Biochemist: The target is a DUF222 domain-containing protein from a Streptosporangiales bacterium: MRKPRHDQRQDWDYDELVAELRAWAAGDYGIEAAVDLLAAHGHWLARRDFRDACLHATAEHLVTDFDLPQVWLGFDTAAAIADHGRVPASGSELQMLAVAVELAGYSTSRPLGDLLRGLDDANTGHVLDAIAHAAGRRVVVSP

The starting binder is a nanobody: EVQLVESGGGLVQAGGSLRLSCVASGIIVSKRSLAWYRQPPGNERDWVATITRRNIFYADSVKGRFTVSRDNAKNTLYLQMNSLEPEDTATYYCWDDKTDIWGQGTLVTVSS

Where does it sit?

Structural biologist: On a largely helical surface comprising the target's acidic stretch from D11 to E16, a patch around H43 and A46, basic R48 and R51, and an edge from P88 to E93. Numbering is sequential along each chain, with no antibody scheme. All structures and effects on binding here are computed, not measured.

Biochemist: The first trial pairs A59H in CDR2 with D100Q in CDR3. A59 grazes target H43 and E93, while D100 forms a salt bridge with target R48. Does binding drop?

Structural biologist: Yes, predicted binding drops sharply, leaving no reliable pose. Losing the salt bridge may be responsible, but the edits cannot be separated.

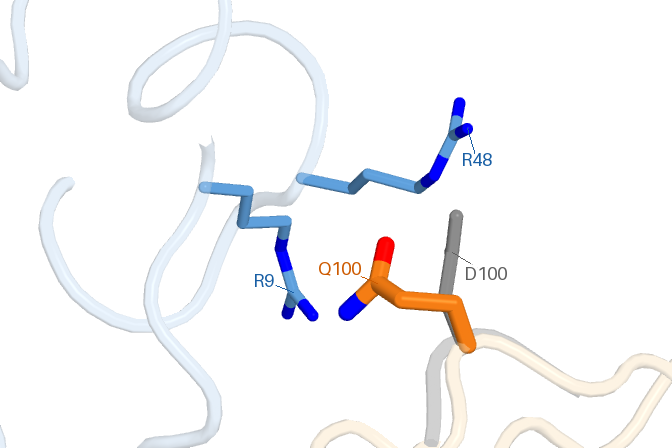
D100Q overlaid near target R9 and R48, with the old side chain gray, the new one orange and target residues blue. Only one of the repeated predictions is pictured each time, with dashes for its possible hydrogen bonds; the description keeps to bonds found in a majority of the models.

Biochemist: S33 in CDR1 and D97 in CDR3 both touch target D13 and Y14, and D97 pairs with target R9 and R51. Does S33K with D97L improve binding?

Structural biologist: No, predicted binding is far worse, with no clear placement. Lysine may crowd a tight spot, and leucine cannot form those salt bridges.

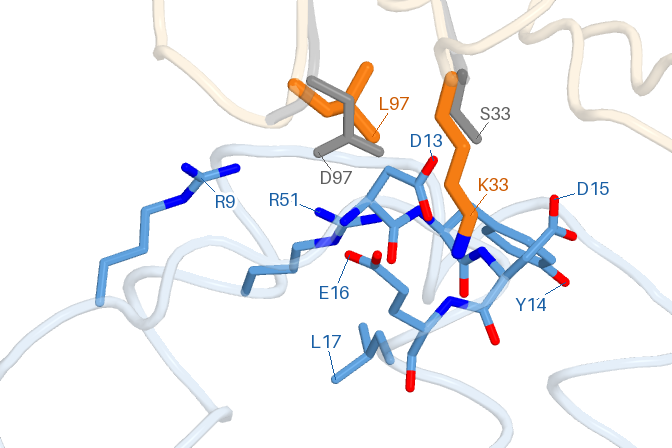
S33K and D97L overlaid near target R9, D13, Y14 and R51.

Biochemist: F57 in CDR2 rests against target Y14, H41 and G42. With F57Q and D100Y, is binding tighter or looser?

Structural biologist: Much looser in the prediction, and the pose is uncertain. Giving up both F57's packing and D100's charge could explain it.

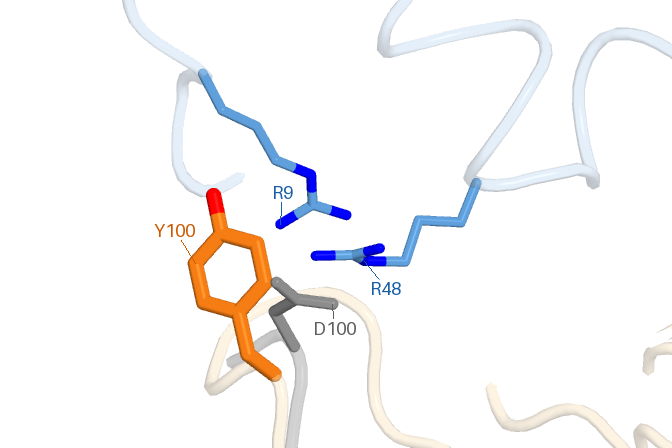
D100Y overlaid near target R9 and R48.

Biochemist: T50 in CDR2 lies against target A46. Does T50V with D100S disrupt association?

Structural biologist: Yes, modelled association is severely disrupted. Valine removes a hydroxyl, but this is the third losing pair to remove D100's charge, which casts suspicion there.

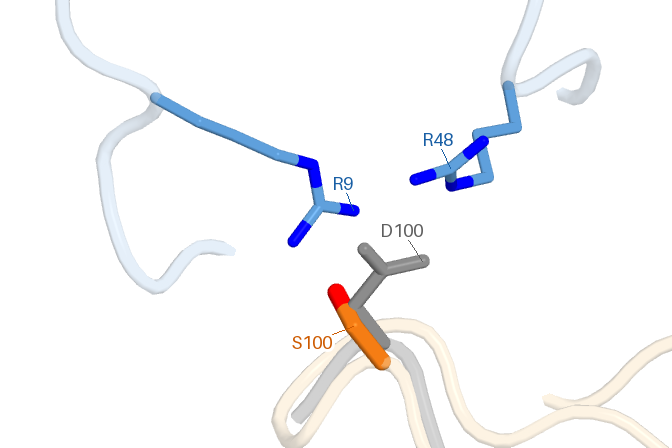
D100S overlaid near target R9 and R48.

Biochemist: R53 in CDR2 forms salt bridges with target D13 and D15. Is R53N with F57G an improvement or a liability?

Structural biologist: A large predicted liability, without a settled pose. Either the lost charge or the lost ring could matter. The starting design remains the parent sequence.

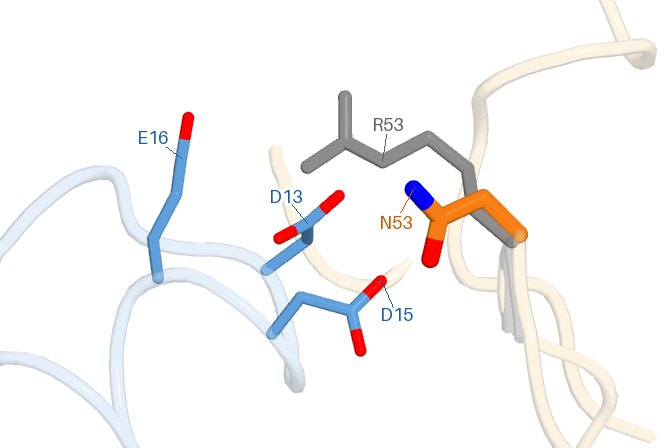
R53N overlaid near target D13, D15 and E16.

Biochemist: Judge F57V with Y58A, which shrinks both F57 and a neighbour that has no steady target contact. Does binding drop?

Structural biologist: No, predicted binding climbs, and both edits enter the parent sequence. V57 keeps contact with target G42, and A58's backbone hydrogen-bonds to target H43. Smaller side chains may let this strand approach more closely.

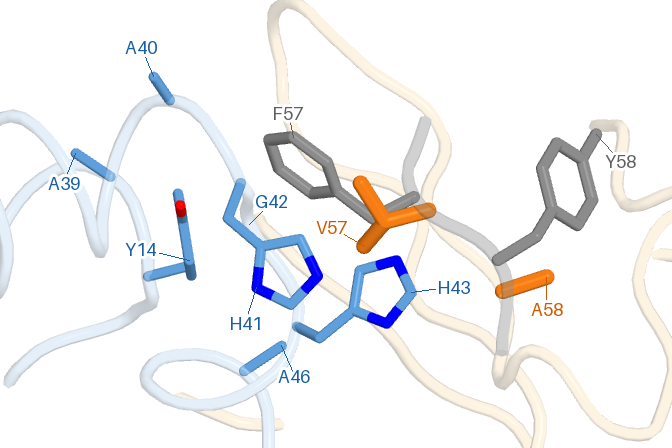
F57V and Y58A with target Y14, H41, G42 and H43.

Biochemist: In CDR1, R32 only brushes target D13, while S33 hydrogen-bonds to target D13 and Y14. Does R32Q with S33P improve binding?

Structural biologist: No, computed binding is much worse, and no dependable pose emerges. Proline lacks serine's hydroxyl and backbone NH, making it the likelier cause.

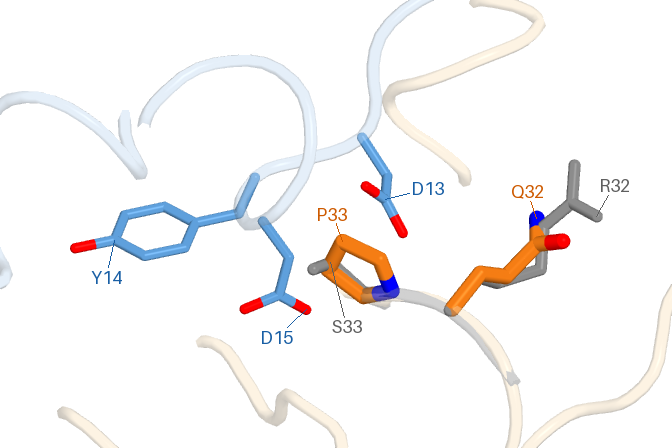
S33P and R32Q overlaid near target D13, Y14 and D15.

Biochemist: A58Y restores tyrosine where the backbone now bonds to target H43. Tighter or looser than the parent sequence?

Structural biologist: Far looser, by prediction, with no trustworthy placement. So alanine matters, at least alongside V57, perhaps because a bulky ring hinders that backbone approach.

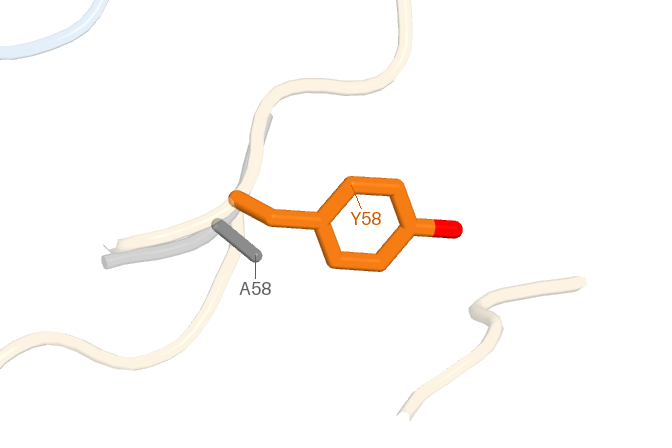
A58Y, with no target residue near enough to draw.

Biochemist: The next trial combines R32G, at the fringe of target D13, with R53K, where arginine bridges target D13 and D15. Is association disrupted?

Structural biologist: Yes, badly, and the predicted pose becomes unreliable. Lysine keeps the charge but may not span two carboxylates as arginine does. R32G could also contribute.

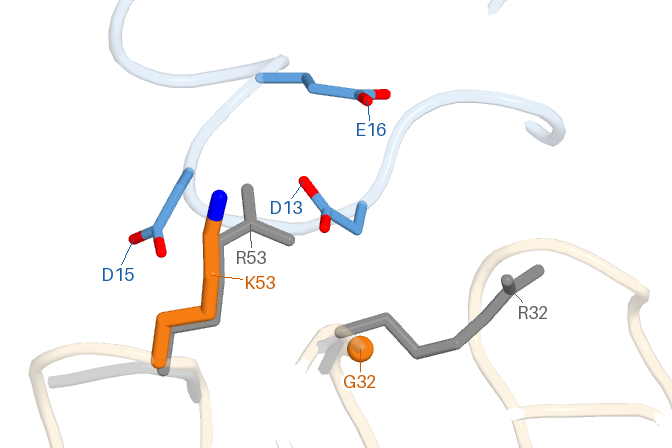
R53K and R32G with target D13, D15 and E16.

Biochemist: Now take R32I with D97W. R32 skims target D13, while D97 touches target D13 and Y14 and pairs with target R51. Improvement or liability?

Structural biologist: A predicted improvement, and both edits are carried forward. I32 hardly engages, but W97 packs against target D13, Y14, L17, L45, A46 and R51. Binder S33 trades a hydrogen bond to target Y14 for one to D13, and binder T50 gains one to target A46's backbone. Covering that partly hydrophobic surface probably outweighs the salt bridges lost from binder D97 and K98.

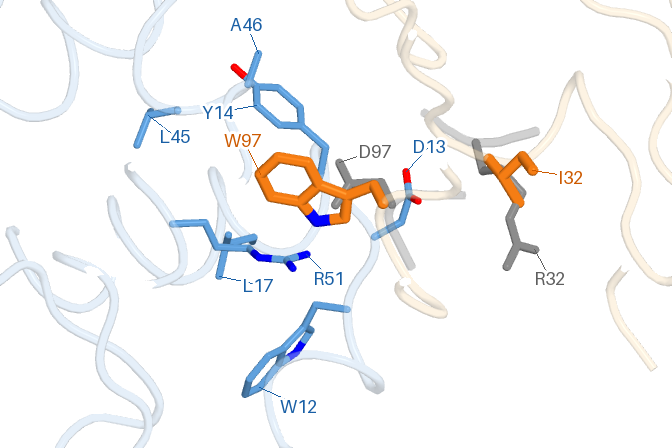
D97W and R32I with target D13, Y14, L17, L45, A46 and R51.

Biochemist: Judge I32G, which removes a side chain that scarcely reaches target D13. Does binding drop?

Structural biologist: No, it climbs in the prediction, so G32 joins the parent sequence. Glycine makes just as little contact, but binder W97 gains a hydrogen bond to target W12's backbone, and binder D96 no longer sits near the like-charged target D13. A more flexible CDR1 may help its neighbours settle.

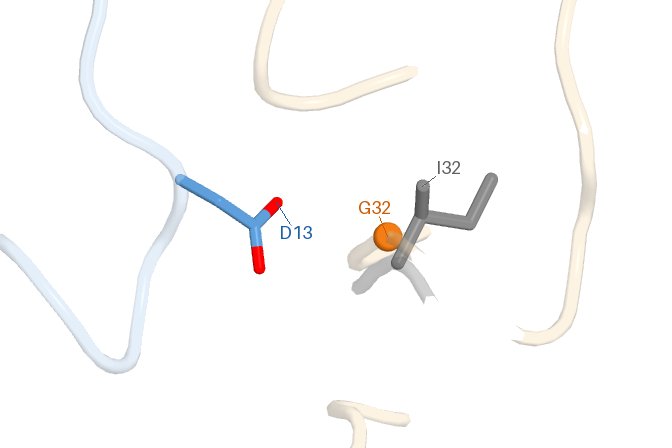
I32G with target D13.

Biochemist: T52 in CDR2 sits against target Y14. Does T52R improve binding?

Structural biologist: No, it makes predicted binding far worse, with no convincing pose. Despite the target's nearby acids, arginine probably lacks room here.

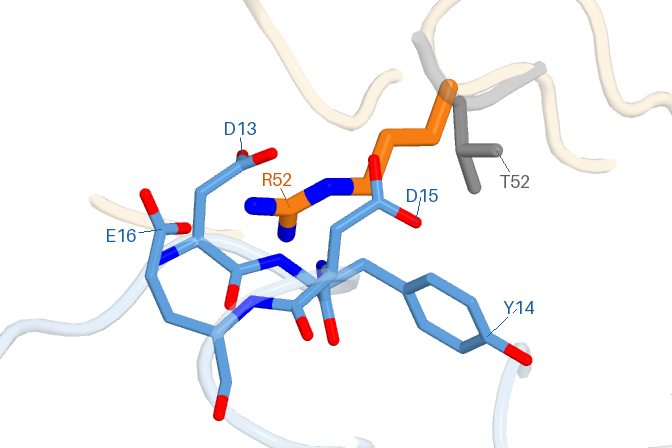
T52R overlaid near target D13, Y14, D15 and E16.

Biochemist: R54 in CDR2 leans on target D15. Does the R54H variant bind more tightly or more loosely?

Structural biologist: Neither; it is expected to bind about as well, and the parent sequence keeps R54. Histidine only grazes target D15, and binder D60 loses a hydrogen bond to target S92, suggesting neither contact is decisive.

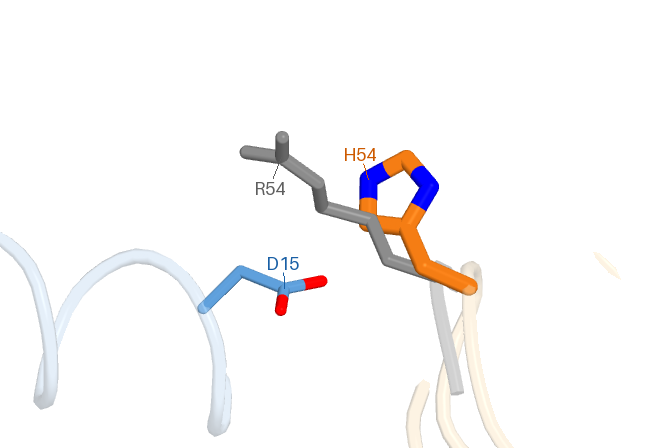
R54H with target D15.

Biochemist: R54S changes that same position, while W97D replaces the ring lying across target Y14, L17 and L45. Do they disrupt association?

Structural biologist: Yes, modelled association weakens, though a pose survives. S54 scarcely meets target D15. D97 regains salt bridges with target R9 and R51, but the broad packing goes, along with hydrogen bonds from binder S33 and T50. Since position 54 tolerates histidine, losing tryptophan is the likelier cause.

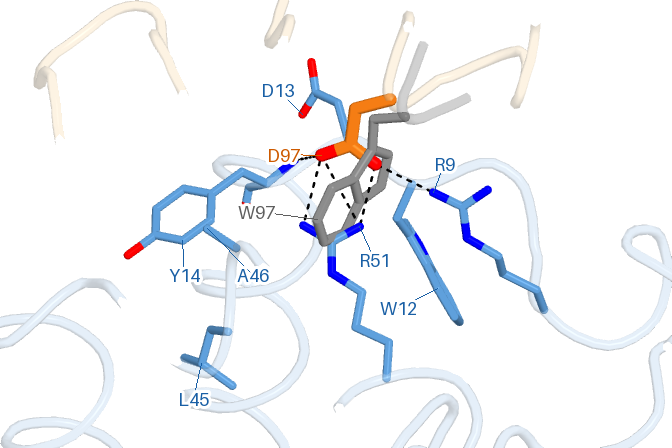
W97D with target R9, Y14, L45, A46 and R51.

Biochemist: D100 now pairs with both target R48 and R51. Does D100H improve binding, or is it a liability?

Structural biologist: It is a severe predicted liability, leaving the placement uncertain. Mostly neutral histidine probably cannot replace those salt bridges, which also fits the paired trials with glutamine, tyrosine and serine here.

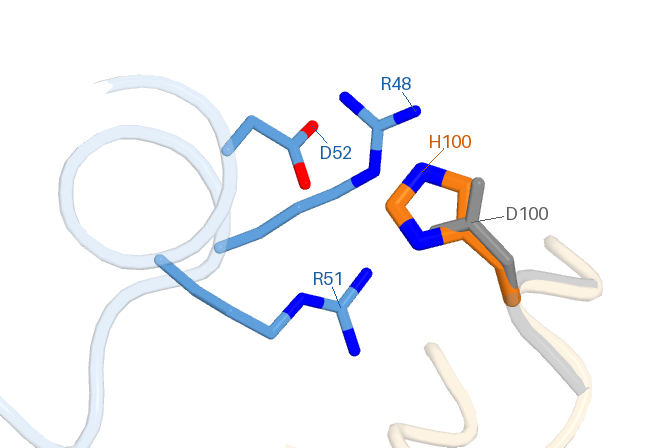
D100H overlaid near target R48, R51 and D52.

Biochemist: Judge S33A, where serine hydrogen-bonds to target D13 through both backbone and side chain. Does binding drop?

Structural biologist: Yes, computed binding drops steeply, with no credible pose. Alanine removes only the hydroxyl, so that group's hydrogen bond probably matters. Lysine and proline lack the hydroxyl too.

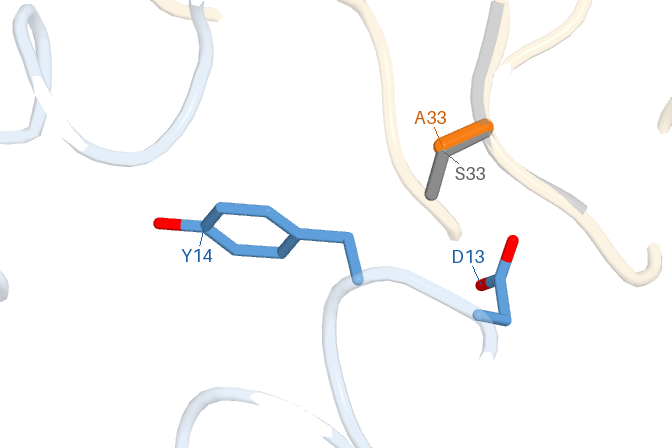
S33A overlaid near target D13 and Y14.

Biochemist: Which design comes out best?

Structural biologist: The one carrying R32G, F57V, Y58A and D97W, which has a confidently modelled interface and is predicted to bind far better than the start: EVQLVESGGGLVQAGGSLRLSCVASGIIVSKGSLAWYRQPPGNERDWVATITRRNIVAADSVKGRFTVSRDNAKNTLYLQMNSLEPEDTATYYCWDWKTDIWGQGTLVTVSS

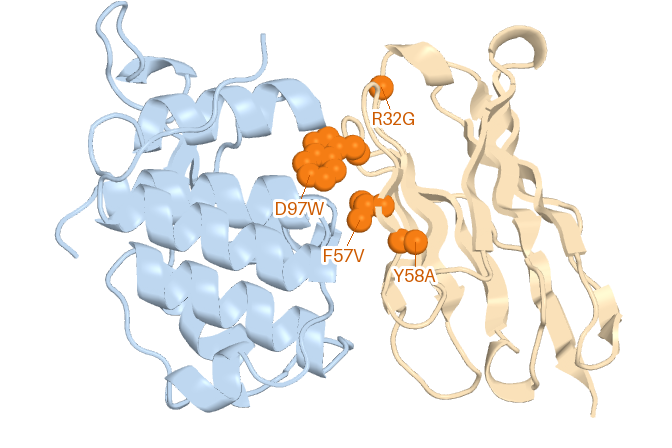
The final complex, with the target pale blue, the binder pale orange and side chains that differ from the start as orange spheres.

Biochemist: What does this target want from a binder?

Structural biologist: The predictions favor tryptophan at binder position 97, covering target Y14, L17, L45 and A46, with matched charges on either side: binder D100 for target R48 and R51, and binder R53 for target D13, D15 and E16. The case for W97 and R53 rests on paired edits. Single edits support D100, serine at 33, glycine at 32 and, next to V57, alanine at 58.

The binder's framework adds contacts through Y37, D46, W47, D60 and W102, as does W95 in CDR3, though no trial tests them. Position 54 looks more forgiving. The predictions argue against removing the binder's charge at 100 or hydroxyl at 33, and against bulky replacements such as arginine at 52 or tyrosine at 58.